# A nanobody against ribosome hibernation promoting factor

The starting design is a nanobody (VHH) directed at ribosome hibernation promoting factor from Planctomycetota, or possibly one domain of it.

Target sequence: MRVDVVGFKLEVTDAIRAHAETKAGKLPKFFDGTQQVTFRLTALGPGHGGFEVEVVVDVEKHDDFVAKATGDDLYLTIDSAVHKVTRQLTTFKEKLKQSGHHPR

Starting nanobody: QVQLVESGGGLVQPGGSLRLSCAASGFISSIAVMAWFRQAPGKEREGVSWLYLSVGYTTYVDSVKDRFTISRHNANNTVYLQMNMLKPEDTAIYYCAAKRPTLGPMYPDKFAYWGQGTQVTVSS

Predicted structure:
């Protein structure tokens, strides 16, 4: 599984990258068809309240799953975006069980 | 609770410099943002500078960019505002403010903790 971290108006430090990679590394245990995870980290500027995180999850034989979160602590905002996309993956896994097709 | 105490205000000539300090105490371990605001007579309070503590990200309102610098001293939980090339329009009461982390759909930034303010006067 490949993890990419891209910053917009924000330097992506080794600490930020490591945090994102650690959180993304948990996604295959919710859906093992996960192939790539991309984090897009944006600093929102004065008066907008900090950061936006978009997480894009590429899974085998399906359109990408996308979640966004905002917050003023970047690490917690990454965690929130990953939690949101995890719920999407879990919902998708449940739909596959109902169709008689079991995801790995 | 979090307590904030500002110092360093005063009277200065145009082109001069001042350094404001904001000492934070109390339950400060979960503060996400420290900021400076100012209010000139007859004006609404405006944000000046923000420091996002977890990643050290700083930002400024355009009118003070490249003249003001927000920073912190890691050992004592003190935030500074270095104000250079001061202009008469910088005259205001300056407030230190702090907030805990916020997630989800964003309100405008809401700061729960405020200092009492320190007067900065830029006049000949």
């Amino acid at each position: 599984m490949r993890v990419d971290v891209v910053g917009f108006k924000l330097e992506v430090t080794d600490a930020i990258r490591a945090h994102a990679e650690t959180k993304a590394g948990k996604l295959p245990k919710f859906f093992d068809g996960t192939q790539q995870v991309t984090f897009r980290l944006t600093a929102l500027g004065p008066g907008h309240g900090g950061f936006e995180v978009e997480v894009v999850v590429d899974v085998e034989k399906h359109d990408d799953f996308v979640a966004k979160a905002t917050g003023d602590d970047l690490y917690l905002t990454i965690d929130s975006a990953v939690h949101k996309v995890t719920r999407q993956l879990t919902t998708f896994k449940e739909k596959l069980k109902q169709s008689g097709h079991h995801p790995r | 609770q979090v307590q904030l105490v500002e110092s360093g205000g005063g009277l200065v000539q145009p082109g001069g410099s001042l350094r404001l300090s904001c000492a934070a105490s109390g339950f400060i371990s979960s503060i996400a943002v420290m900021a400076w605001f100012r209010q000139a007579p007859g004006k609404e309070r405006e944000g000046v500078s923000w420091l996002y503590l977890s990643v050290g990200y700083t930002t400024y309102v355009d009118s003070v960019k490249d003249r003001f610098t927000i920073s912190r001293h890691n050992a004592n939980n003190t935030v500074y505002l270095q104000m250079n090339m001061l202009k008469p329009e910088d005259t205001a009461i300056y407030y230190c403010a702090a907030k805990r982390p916020t997630l989800g759909p964003m309100y405008p930034d809401k700061f729960a903790y405020w200092g009492q303010g320190t007067q900065v006067t830029v006049s000949s």

Nothing here was tested at the bench, so all structures and changes in binding are predictions. Numbering runs sequentially along each chain and follows no antibody scheme.

The nanobody's CDR2 lies against the target's P46–G50 loop and F51, with binder V55 reaching target I16, L74 and Y75. CDR3 hydrogen-bonds to target T70 and D72 and leans on the helix carrying L76, T77 and S80. Every replacement below is in the binder, and each variant is compared with its parent, the best design so far.

## Y52W and P105Y

This pair is predicted to be very harmful. Y52 in CDR2 rests on target G49, G50, F51 and D72, while P105 in CDR3 only grazes T70. The variant has no reliable pose, and either larger ring could be responsible.

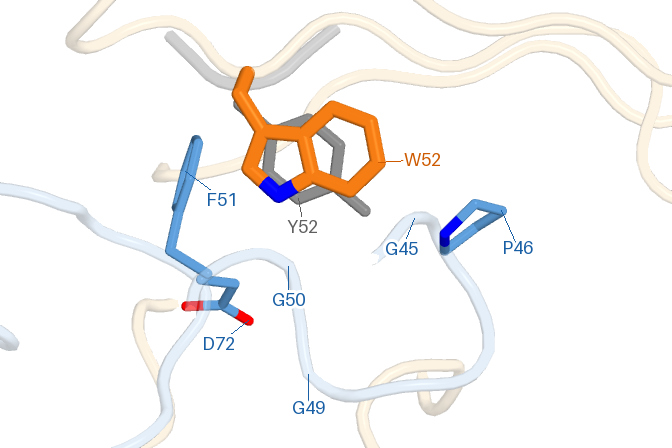
Y52W near target G49, G50, F51 and D72, with the old side chain gray, the new one orange and target residues blue. Dashes in these pictures mark polar contacts in a single prediction; some don't hold up in repeat predictions, and the text doesn't count them.

## T102S

T102S is predicted to be harmless, with no clear gain. Serine keeps this CDR3 position's backbone hydrogen bonds to target D72 and adds one through its hydroxyl, while binder Y107 picks up target G49 and D72. Threonine's methyl appears dispensable, but the parent stays.

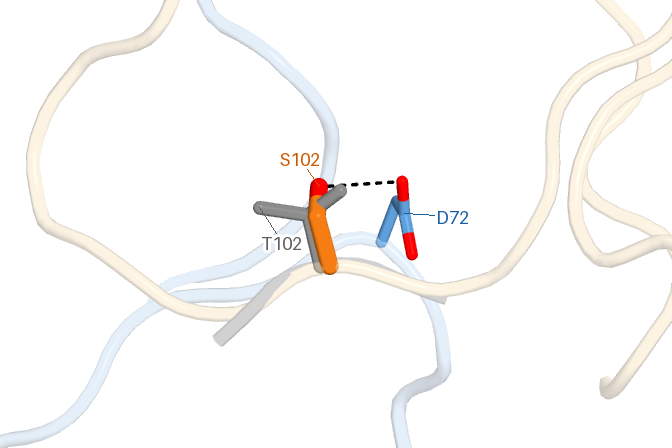
T102S beside target D72.

## K99N

The calculation strongly disfavors K99N. The CDR3 lysine forms a salt bridge with target D72, and without it no dependable pose emerges. Asparagine is shorter and neutral, so it probably cannot stand in as the carboxylate's partner.

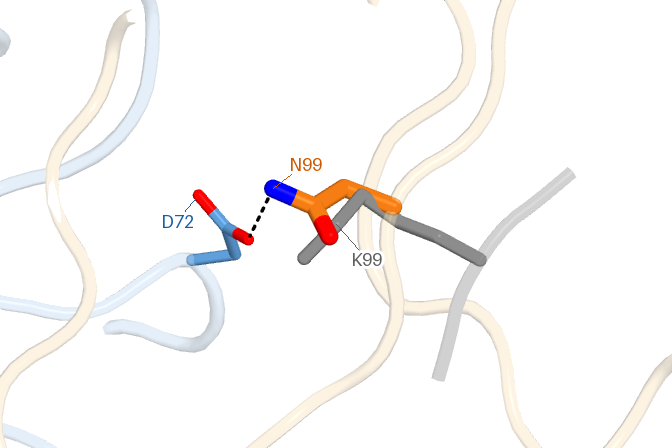
K99N beside target D72.

## P101S and L103Q

Together these are predicted to bind far worse. In the parent's CDR3, P101 touches target L76, and L103 covers L76, T77 and S80. The variant's placement is uncertain; making this patch polar and freeing the proline's backbone are both plausible causes.

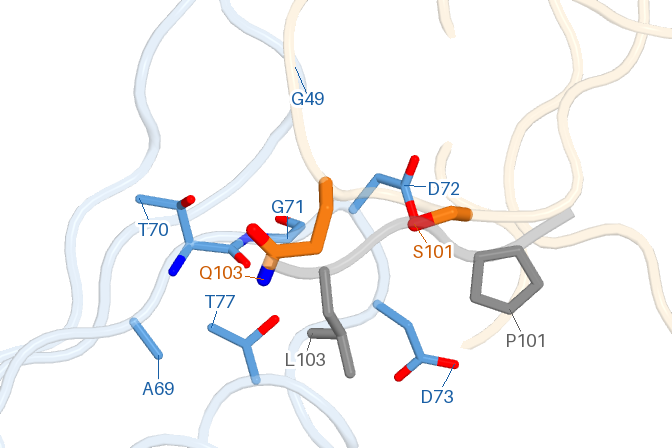
P101S and L103Q laid onto the parent's pose, near target T70, D72 and T77.

## S54F

S54F is predicted to be severely harmful. The small CDR2 serine sits against target Y75, and the phenylalanine variant finds no convincing pose. There may simply be too little room for a ring.

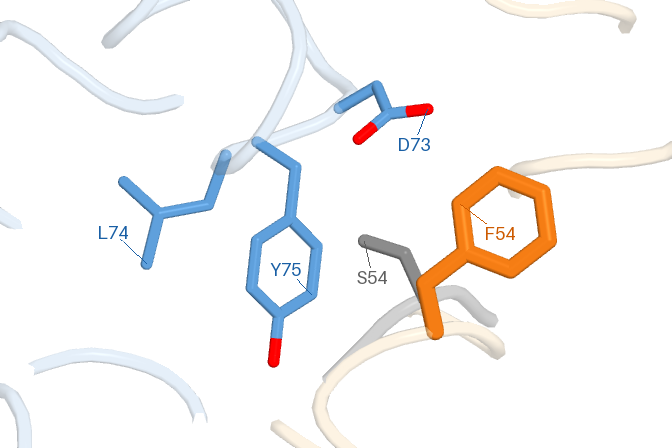
S54F beside target D73, L74 and Y75.

## Y52D and T102V

This combination is heavily disfavored by the calculation, which cannot place it reliably. Aspartate removes the ring lying on the target's glycine loop and puts negative charge near target D72. Valine removes a hydroxyl near that same residue, so the blame cannot be divided.

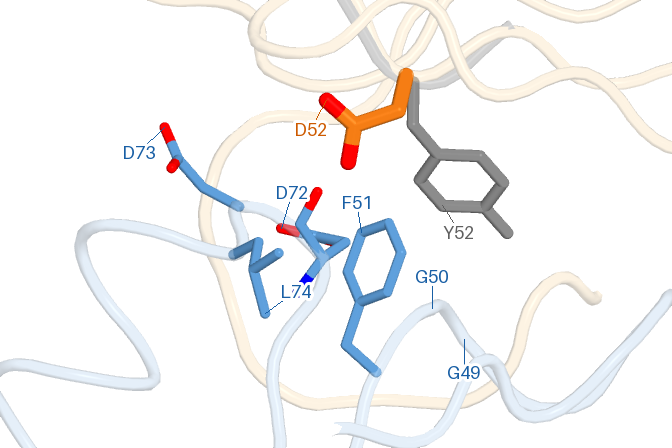
Y52D laid onto the parent's pose, near target G49, G50, F51 and D72.

## R100F and G104I

Predicted binding is much worse with these CDR3 replacements. Position 100 only brushes target D72 either way, but I104 loses glycine's backbone hydrogen bonds to target T70. Binder L103 also leaves target T77, though K99 gains packing on D72. A branched side chain may distort the loop, although G104I is not tested alone.

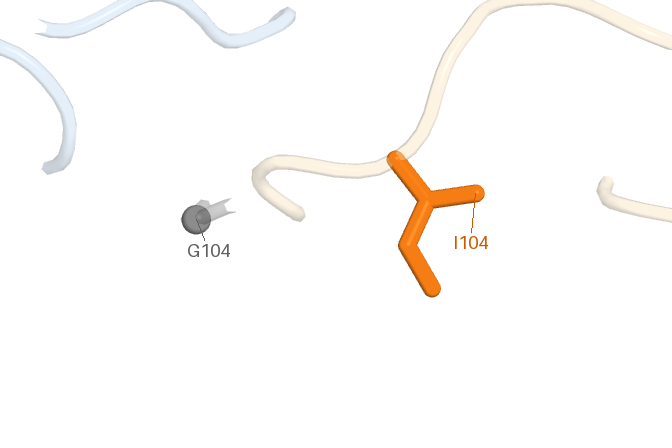
G104I with the parent laid onto the new pose, and no target residue close enough to draw.

## V33Y

The calculation comes out strongly against V33Y. This CDR1 valine packs against target D72, and tyrosine leaves the complex without a trustworthy pose. Its bulk likely crowds the neighboring binder residues that also meet D72.

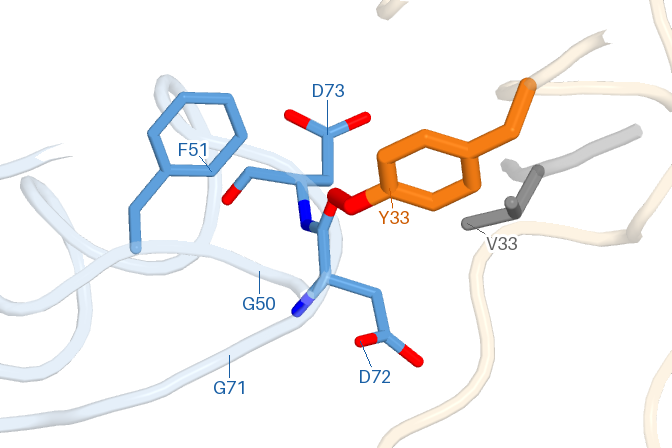
V33Y near target F51, G71, D72 and D73.

## T102N

T102N is predicted to bind worse. Asparagine retains the same backbone hydrogen bonds to target D72 as threonine, so the contacts do not explain the decline.

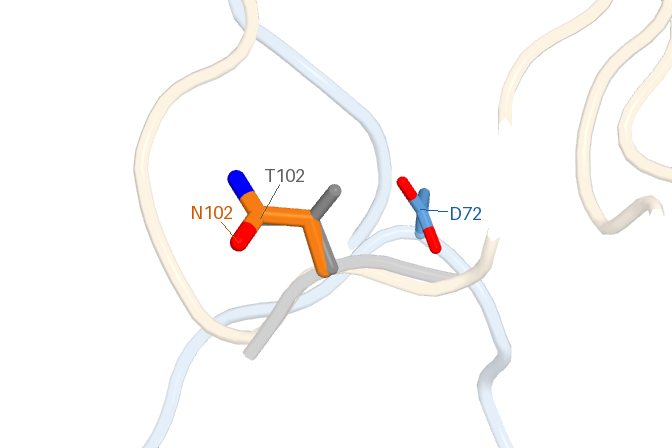
T102N beside target D72.

## T102G and M106Y

This variant is predicted to bind much worse. In the parent, T102 bonds to target D72 and M106 lies across target G49, T70 and G71. No clear pose survives, perhaps because glycine loosens CDR3, because tyrosine fits poorly where flexible methionine sat, or both.

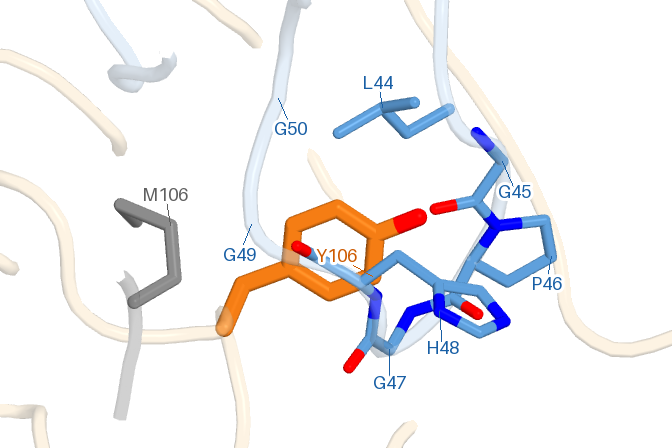
M106Y laid onto the parent's pose, beside the target's L44–G50 loop.

## V55I

The calculation treats V55I as neutral. Isoleucine meets the same hydrophobic cluster as valine: target I16, F51, L74 and Y75. The extra carbon seems to fit without adding anything, and valine is retained.

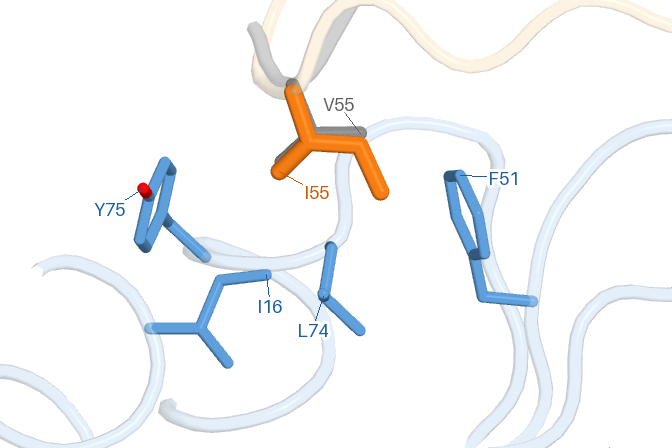
V55I among target I16, F51, L74 and Y75.

## Y52K and T59E

These CDR2 replacements are predicted to do great harm, leaving no well-defined pose. Lysine could in principle pair with target D72, but it gives up tyrosine's flat face. Glutamate adds charge where T59 touches target P46, and either change might account for the loss.

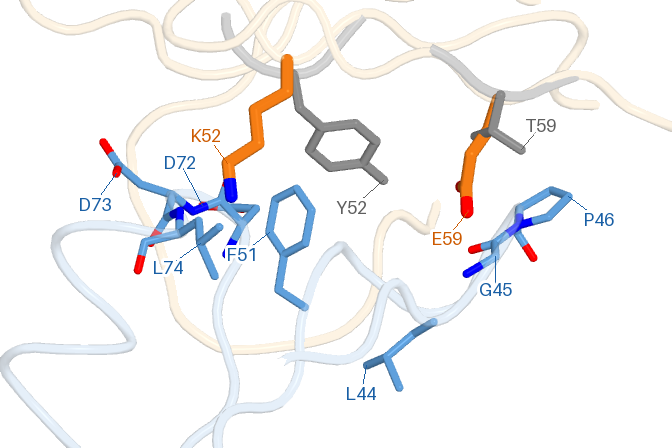
Y52K and T59E laid onto the parent's pose, near target P46, F51 and D72.

## K99P and D109N

The pair is strongly disfavored, and its docking is unresolved. Proline removes the salt bridge to target D72 and constrains the start of CDR3, whereas D109 has no persistent target contact to lose. Given K99N, the missing lysine is the likelier cause.

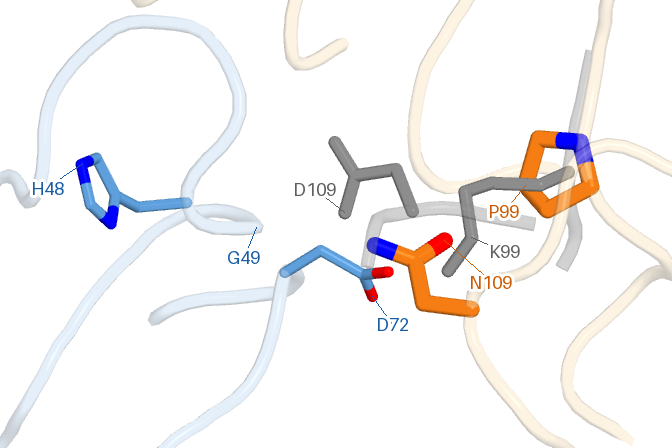
K99P and D109N laid onto the parent's pose, near target H48, G49 and D72.

## Y57M

Y57M is predicted to be helpful. Methionine keeps this CDR2 position's contacts with target A43 and F51, and binder S54 gains target D73. A flexible nonpolar chain may settle against these strand residues more easily than a rigid ring. This variant becomes the parent.

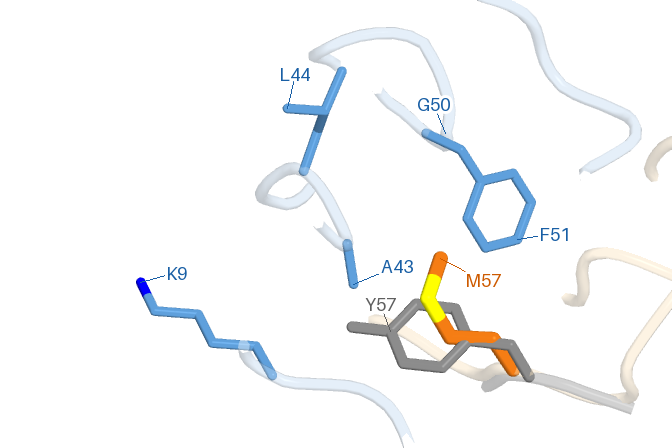
Y57M near target A43, G50 and F51.

## L103M and P108A

Added to Y57M, this CDR3 pair is predicted to bind better. L103 touches target T77 and S80 in the current parent, while M103 touches G71 and T77. P108 skims target G47, and A108 extends that light contact to H48 and G49. Either better packing or a more relaxed loop could explain the gain, and both replacements carry forward.

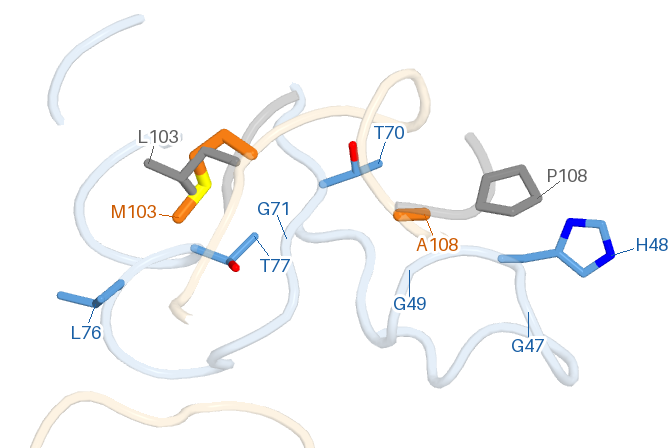
L103M and P108A near target G47, H48, G49, G71 and T77.

## Y52T and M57H

The calculation disfavors this variant by a wide margin and yields no credible pose. Threonine likely cannot span Y52's footprint, and histidine puts a polar ring where M57 meets target A43, G50 and F51. Every variant lacking Y52 has fared badly, but always alongside another replacement.

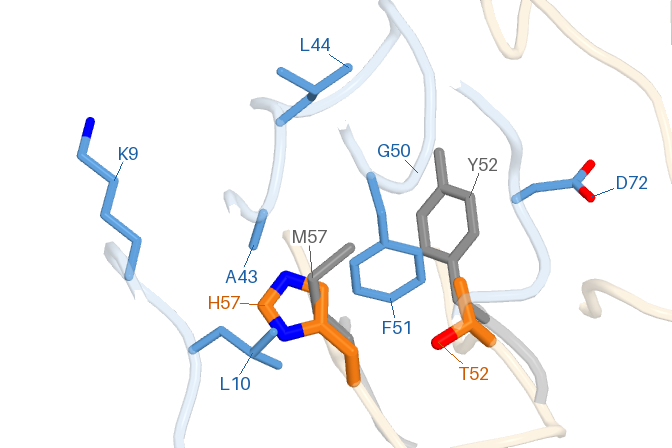
Y52T and M57H near target A43, G50, F51 and D72.

## S54A

S54A is predicted to leave binding about unchanged. In this parent, serine touches target D73 and Y75 and hydrogen-bonds to the L74 backbone; alanine keeps only Y75. Taken with S54F, this suggests small size matters more than the hydroxyl. Serine stays.

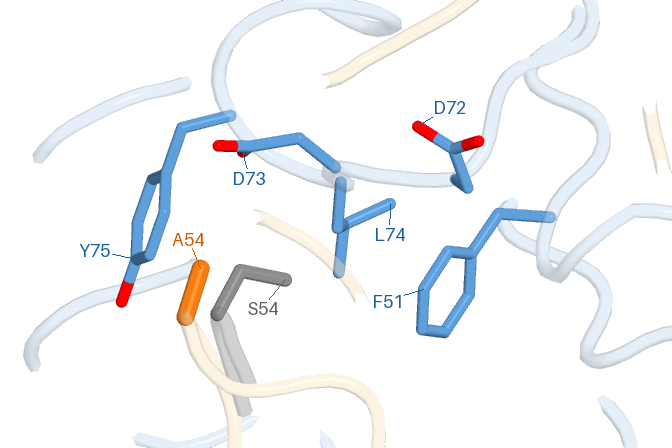
S54A near target D73, L74 and Y75.

## T102D

T102D is predicted to be harmless but no improvement, so it is not kept. The backbone hydrogen bonds to target D72 persist, while a side-chain bond that threonine makes in this parent gives way to a nearby like charge. Binder A108 gains packing on target H48. Why aspartate is tolerated when asparagine was not, in an earlier parent, is unclear from the contacts.

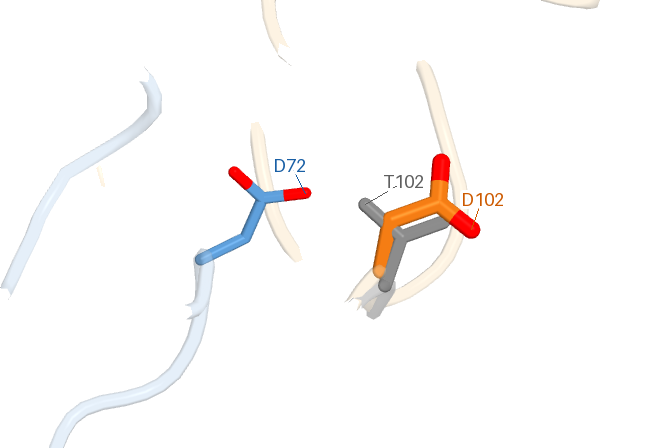
T102D beside target D72.

## The final design and what the target wants

The best design carries Y57M, L103M and P108A. It is predicted to bind far better than the start, with a confidently modelled interface.

Final nanobody: QVQLVESGGGLVQPGGSLRLSCAASGFISSIAVMAWFRQAPGKEREGVSWLYLSVGMTTYVDSVKDRFTISRHNANNTVYLQMNMLKPEDTAIYYCAAKRPTMGPMYADKFAYWGQGTQVTVSS

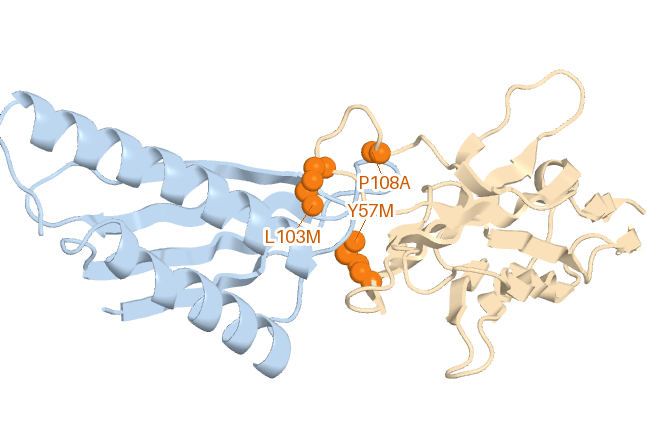
The final complex, with the target pale blue, the binder pale orange and side chains that differ from the start as orange spheres.

The predictions favor building around target D72: a lysine at binder position 99 for the salt bridge, a compact valine at 33, and backbone hydrogen bonds from 102, where threonine, serine and aspartate all serve. Glycine at 104 continues the backbone pairing to target T70.

Around target F51, they favor a small residue at binder 54, valine or isoleucine at 55 and methionine at 57. Binder Y52 and P101 look worth keeping, and M103 with A108 is favored, though all that evidence comes from paired replacements.

The changes to avoid, by these predictions, are bulky rings at binder 33 or 54, loss of the lysine at 99 and asparagine at 102. Less certainly, so are a large side chain at 104 and polar residues at 57 or 103.